The target is a STAS (sulfate transporter/antisigma-factor antagonist) protein from Pseudonocardia, or possibly one domain of it.

Target sequence: MEEQPERVSSPSEWHSAEGEARAVWLRPGVVCVSLTGEIDLLNCDGMGRWLEGLPADTIQLDLTGVRFLAVCGARRLAHLRAELQARSGTLRVLPPREPVIRRVLEATGPFEIVEPVVDSSG

Starting design, an 80-residue minibinder: MSEEEIEEKVKELRKKVKEILKKYGNPDAKLSIRVRRKKGKRPFVYVIIENEEKGVIVTTKAPIDMIDDAIEDVEEFFSQ

The target's site spans loops (E18, E38, D40, L41, L42 and R67 to A70) and helices (V71, R75, V100, R103, V104 and A107). All structures and mutation effects here come from a model's predictions, not from measurements. Each candidate mutates the parent sequence, the best binder design so far.

## Candidate 1

Q: E50 forms a salt bridge with target R103, E52 grazes it, and K61 pairs with target E18, E38 and D40. What does E50->K + E52->V + K61->I do?

A: It is predicted to impair binding greatly. No reliable pose emerges, perhaps because salt bridges disappear from two regions at once.

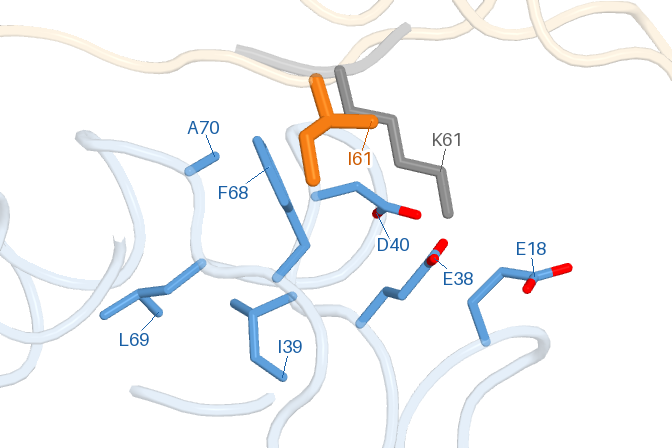
K61->I near target E18, E38, D40 and F68, with the old side chain gray, the new orange and target residues blue. Dashes in these pictures mark polar contacts in a single prediction; only those that persist from model to model count as bonds in the text.

## Candidate 2

Q: Loop residue K38 pairs with target E18. On strand 3, T60 brushes target L41, F68 and A70, and K61 meets the three acids. How does K38->R + T60->M + K61->A fare?

A: It is expected to be a much stronger binder and becomes the parent sequence. R38 and M60 change few contacts. A61 gains a backbone hydrogen bond with target L41, while binder R36 takes over E18 and E38. Alanine may let the strand settle closer, though no mutation is isolated.

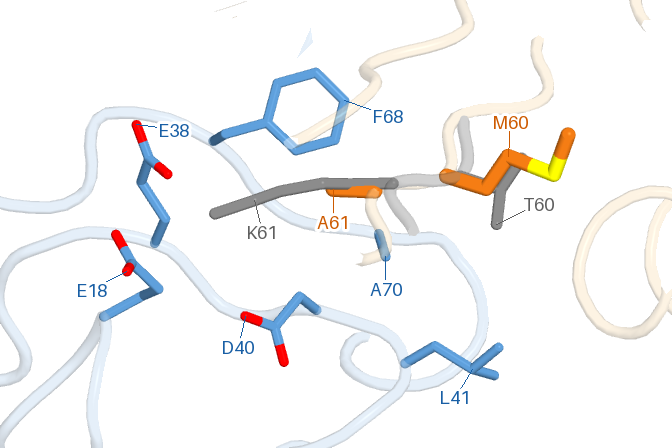
K61->A and T60->M near target D40, L41, F68 and A70.

## Candidate 3

Q: R36 pairs with target E18 and E38, Y46 contacts target E38 and F68, and M66 rests on target L42. What about R36->Y + Y46->W + M66->Y?

A: Binding is far less likely, by the model, and placement is uncertain. Three new rings may crowd the interface while displacing polar contacts.

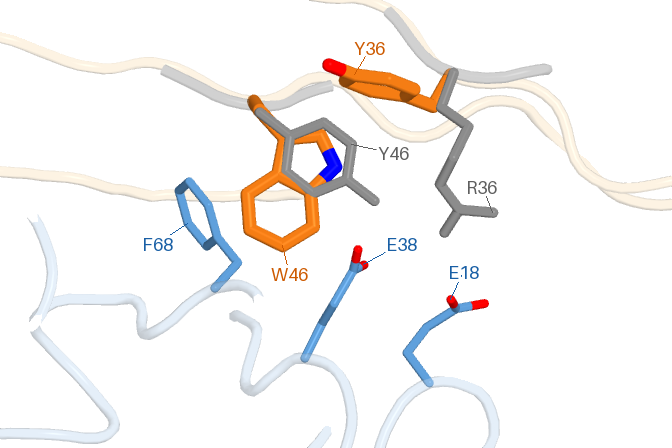
Y46->W and R36->Y overlaid on the parent's pose, near target E18, E38 and F68.

## Candidate 4

Q: I48 touches target F68 and V100, T59 hydrogen-bonds to the target backbone at L69 and V71, and P63 meets target L42. What follows from I48->E + T59->V + P63->D?

A: A much weaker binder is expected, with no dependable pose. Plausibly, acids suit these nonpolar contacts poorly, and valine lacks threonine's hydroxyl.

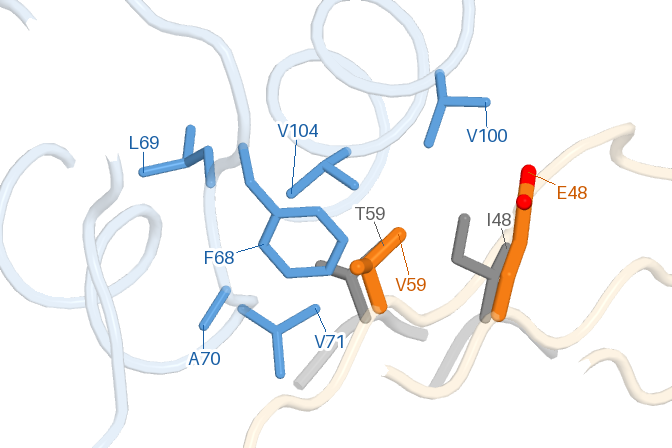
T59->V and I48->E overlaid on the parent's pose, near target F68, L69, V71 and V100.

## Candidate 5

Q: R36 reaches target E18 and E38 from strand 1, and P63 lies against target L42. How does R36->K + P63->I compare?

A: It is much less likely to bind, by the model, and cannot be placed reliably. Charge is conserved, so arginine's reach or proline's rigidity may matter.

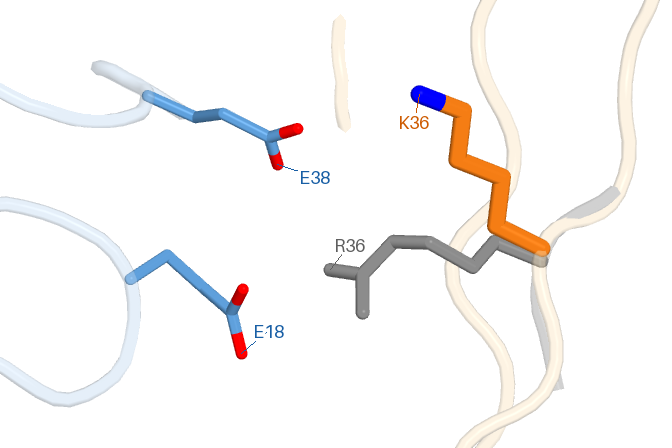
R36->K overlaid on the parent's pose, near target E18 and E38.

## Candidate 6

Q: Y46 hydrogen-bonds to target E38, E50 pairs with target R103, and F77 on helix 2 grazes target R75. What does Y46->V + E50->R + F77->W do?

A: It is predicted to impair binding sharply. W77 gains target V71 and T108, but losing both polar contacts probably outweighs that.

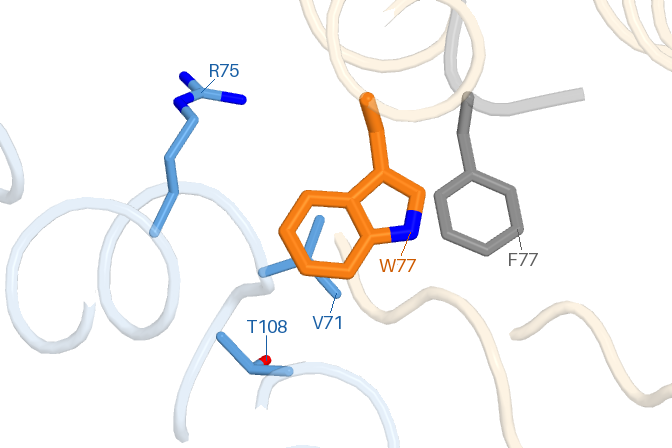
F77->W near target V71, R75 and T108.

## Candidate 7

Q: I57 rests on target R103 and V104, and A61 on target D40 and F68. What happens with I57->W + A61->K?

A: A far weaker binder is expected. W57 shifts toward target V100. K61 regains three salt bridges, but binder R36 and F44 lose contacts with the acids, suggesting competition for space.

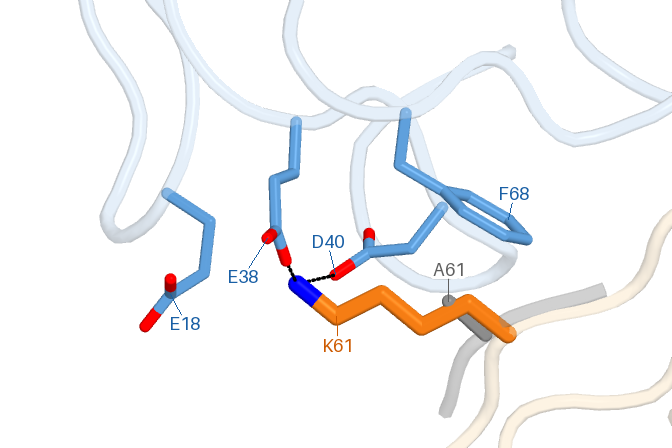
A61->K near target E18, E38, D40 and F68.

## Candidate 8

Q: A61 sits against target D40 and F68. What does A61->E do alone?

A: By the model, binding becomes much less likely, with no trustworthy pose. The target's neighboring acids probably repel the glutamate.

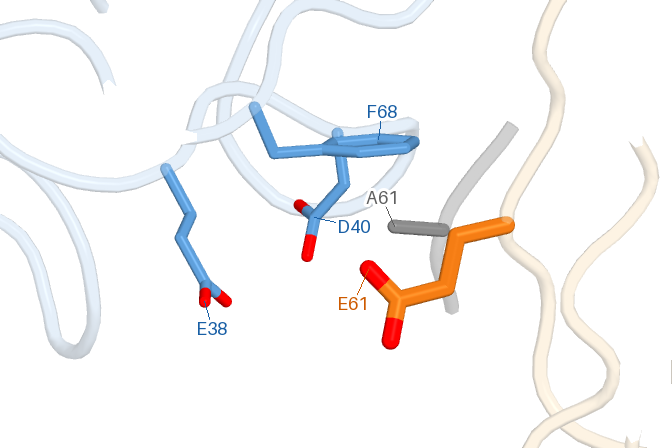
A61->E near target E38, D40 and F68.

## Candidate 9

Q: F44 on strand 2 lies against target E18 and D40. How does F44->R fare?

A: It is predicted to improve binding and is carried forward. R44 forms salt bridges with target E18, E38 and D40, while binder R36 releases E18. A positive group likely suits this acidic patch better than a nonpolar ring.

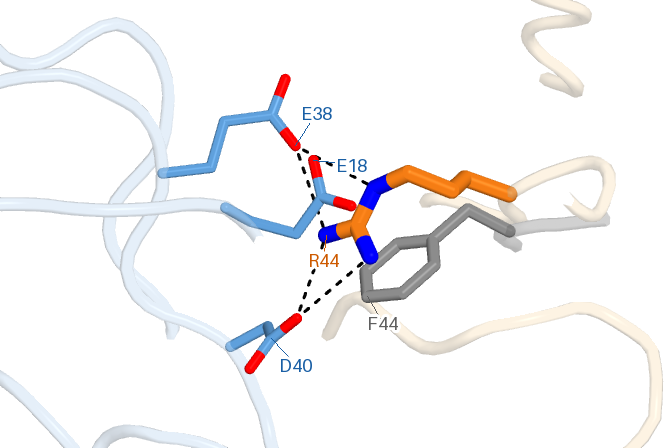
F44->R near target E18, E38 and D40.

## Candidate 10

Q: Y46 contacts target E38 and F68, and I57 target R103 and V104. What about Y46->V + I57->V?

A: This is expected to be a much weaker binder. V57 keeps both partners, whereas V46 loses E38, making tyrosine's removal the likelier cause.

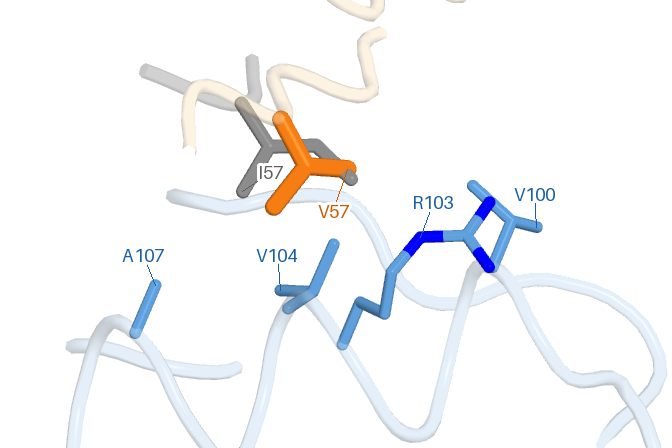
I57->V near target R103 and V104.

## Candidate 11

Q: I57 on strand 3 leans on target R103 and V104. What does I57->A do?

A: Predicted binding is essentially unchanged, and the parent sequence stays. Even alanine keeps both contacts, which further implicates Y46->V in the previous candidate.

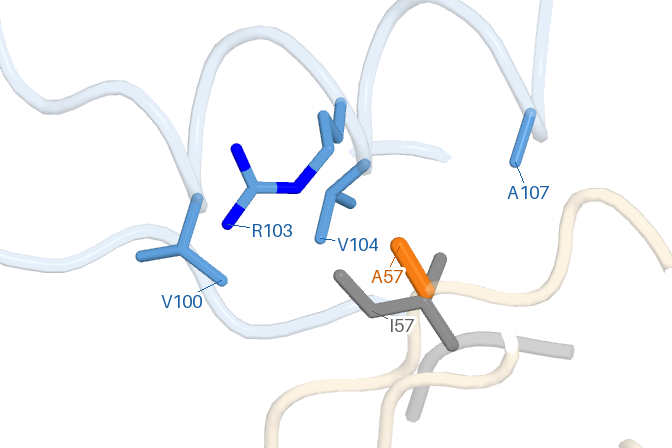
I57->A near target R103 and V104.

## Candidate 12

Q: A61 touches target D40 and F68, and D73 on helix 2 touches target L41. How does A61->P + D73->N compare?

A: It is far less likely to bind, by the model. N73 keeps its contact, but P61 trades target F68 for A70, and binder I48 and E50 lose their partners. Proline may distort the strand.

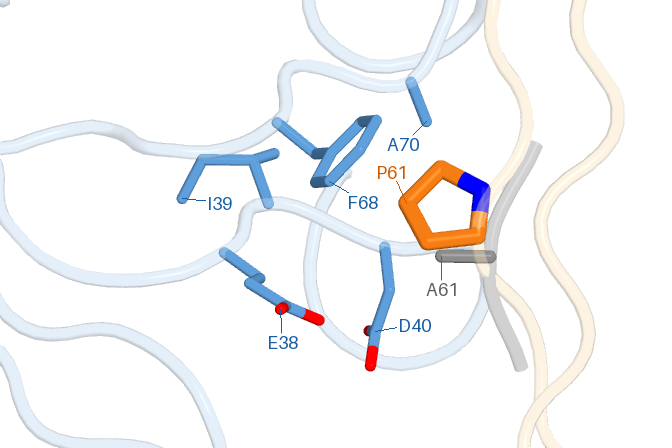
A61->P near target D40, F68 and A70.

## Candidate 13

Q: R44 pairs with the three target acids, K54 has no lasting partner, and M60 skims target F68 and A70. What follows from R44->F + K54->T + M60->T?

A: A weaker binder is expected. Neither threonine adds contacts, and F44 gives up the salt bridges, the likely cost given candidate 9.

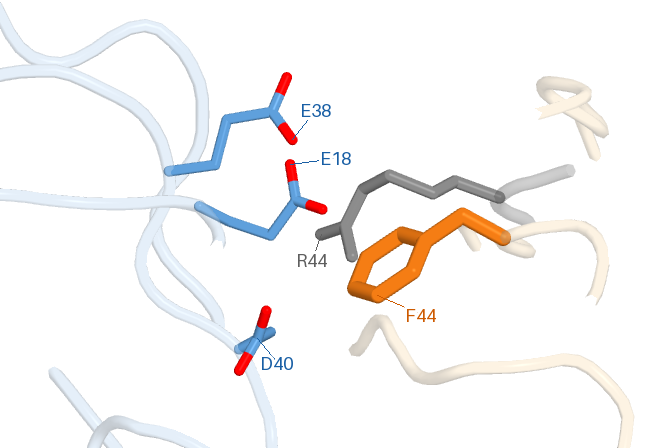
R44->F near target E18, E38 and D40.

## Candidate 14

Q: Y46 meets target E38 and F68, and D73 target L41. What does Y46->L + D73->M do?

A: It is predicted to impair binding. M73 retains L41 and L46 retains F68, so the missing hydrogen bond to target E38 is again a plausible cause.

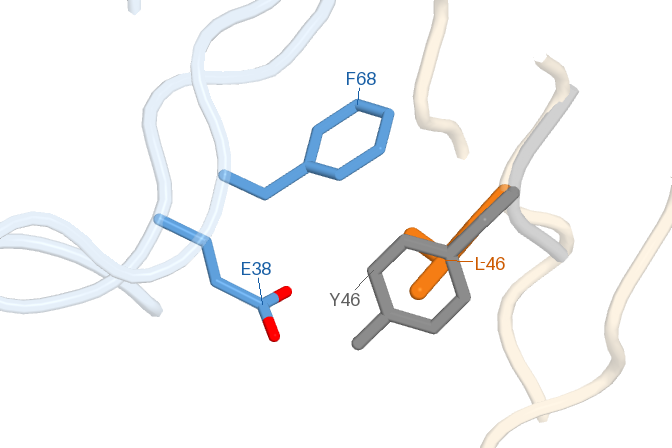
Y46->L near target E38 and F68.

## Candidate 15

Q: R36 pairs with target E38 near target R67, R44 engages all three acids, and E52 brushes target R103. What about R36->E + R44->S + E52->M?

A: The model makes binding much less likely. M52 settles against R103, but S44 loses contact and E36 faces the like-charged E38. Leaving the acidic patch short of positive partners probably dominates.

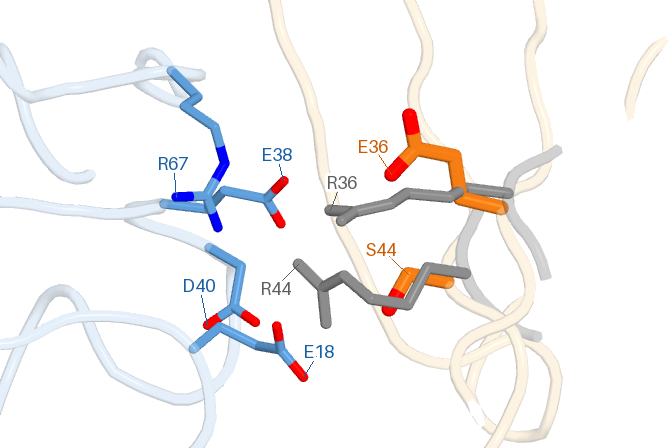
R44->S and R36->E near target E18, E38, D40 and R67.

## Candidate 16

Q: A61 fits against target D40 and F68 and shares a backbone hydrogen bond with target L41. How does A61->G fare?

A: A much weaker binder is expected. The hydrogen bond survives, but the packing vanishes, as does binder I48's. Alanine's methyl probably fills a small space and steadies the strand.

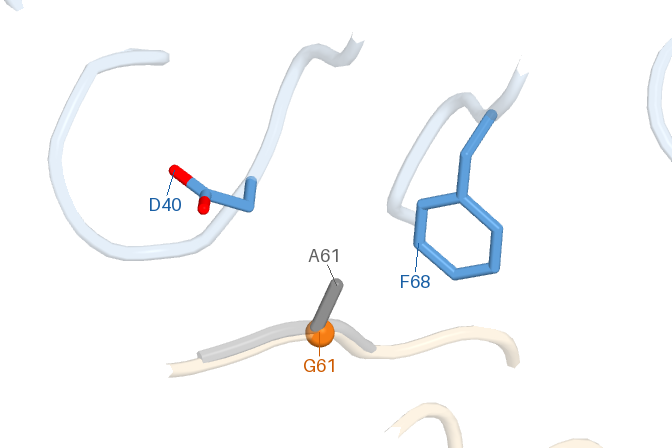
A61->G near target D40 and F68.

## Candidate 17

Q: I57 contacts target R103 and V104, and V58 just reaches target V71. What happens with I57->F + V58->H?

A: The pair is predicted to improve binding and joins the parent sequence. F57 adds target V100, and H58 rests more fully on V71. Either ring, or both, may help by covering more helical surface.

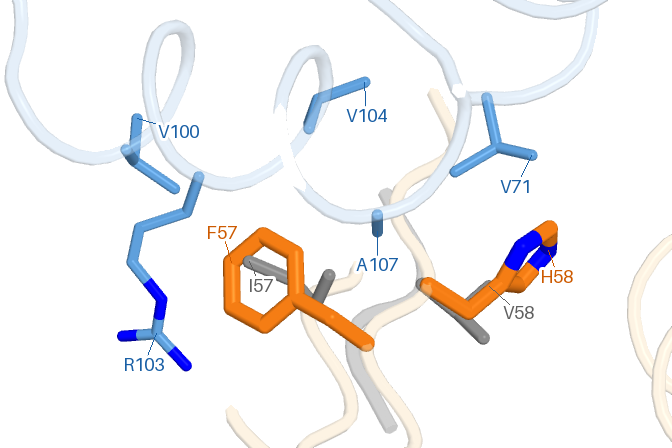
I57->F and V58->H near target V71, V100, R103 and V104.

## Candidate 18

Q: R38 pairs with target E18, H58 touches target V71, and A62 target L41. What does R38->G + H58->Y + A62->L do?

A: It is about as likely to bind, by the model, and is not kept. Y58 retains V71 and L62 adds target L42, possibly offsetting the lost salt bridge.

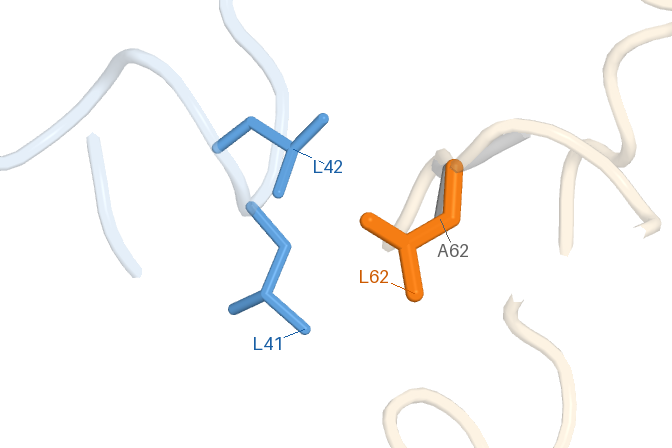
A62->L near target L41 and L42.

## Candidate 19

Q: R38 reaches target E18, and F77 lies on target V71 and R75. How does R38->K + F77->W compare?

A: Expected binding stays about level, so the parent sequence stands. W77 keeps both partners and K38 loses the salt bridge, suggesting that this loop contact contributes little.

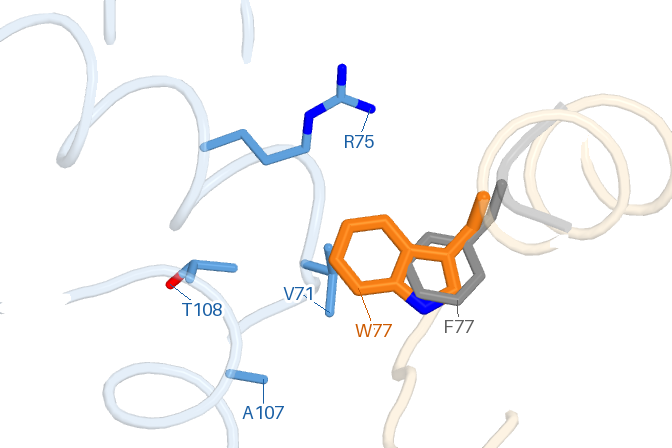
F77->W near target V71, R75, A107 and T108.

## The resulting design

Candidate 17 is the best overall and is expected to be a much stronger binder than the start. It carries K38->R + F44->R + I57->F + V58->H + T60->M + K61->A, and its interface is confidently predicted.

Final sequence: MSEEEIEEKVKELRKKVKEILKKYGNPDAKLSIRVRRRKGKRPRVYVIIENEEKGVFHTMAAPIDMIDDAIEDVEEFFSQ

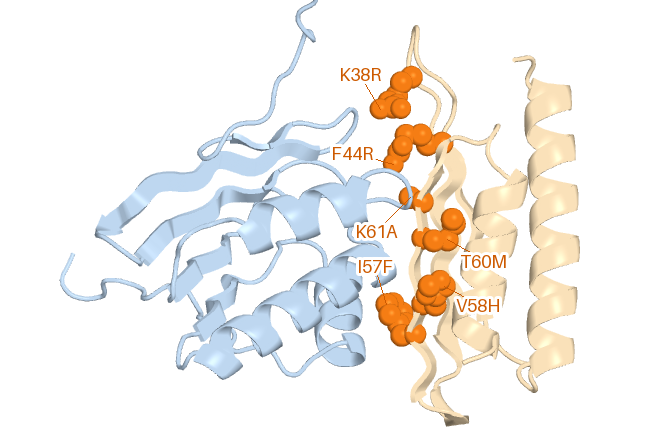
The final complex, with the target pale blue, the binder pale orange and the mutated side chains as orange spheres.

## What this target wants

The predictions favor a binder strand that hydrogen-bonds to the target backbone, through T59 to L69 and V71 and through A61 to L41. Alanine fits best at 61: glycine and glutamate each greatly impair predicted binding, and candidates introducing lysine, isoleucine or proline there also fare poorly.

At the target's acidic patch, they favor arginine at binder position 44, supported by R36 and a hydrogen-bonding Y46, although those two change only alongside other mutations. Binder E50 supplies the opposite charge for target R103.

Around these contacts, the favored design packs F57 and H58 against the target helices, F77 against target V71 and R75, and A62, P63, M66 and D73 against target L41 and L42. Binder positions 38, 57 and 77 appear fairly tolerant. The predictions argue against acids facing the acidic patch, removing Y46's hydroxyl, and crowding or loosening the strand at 61.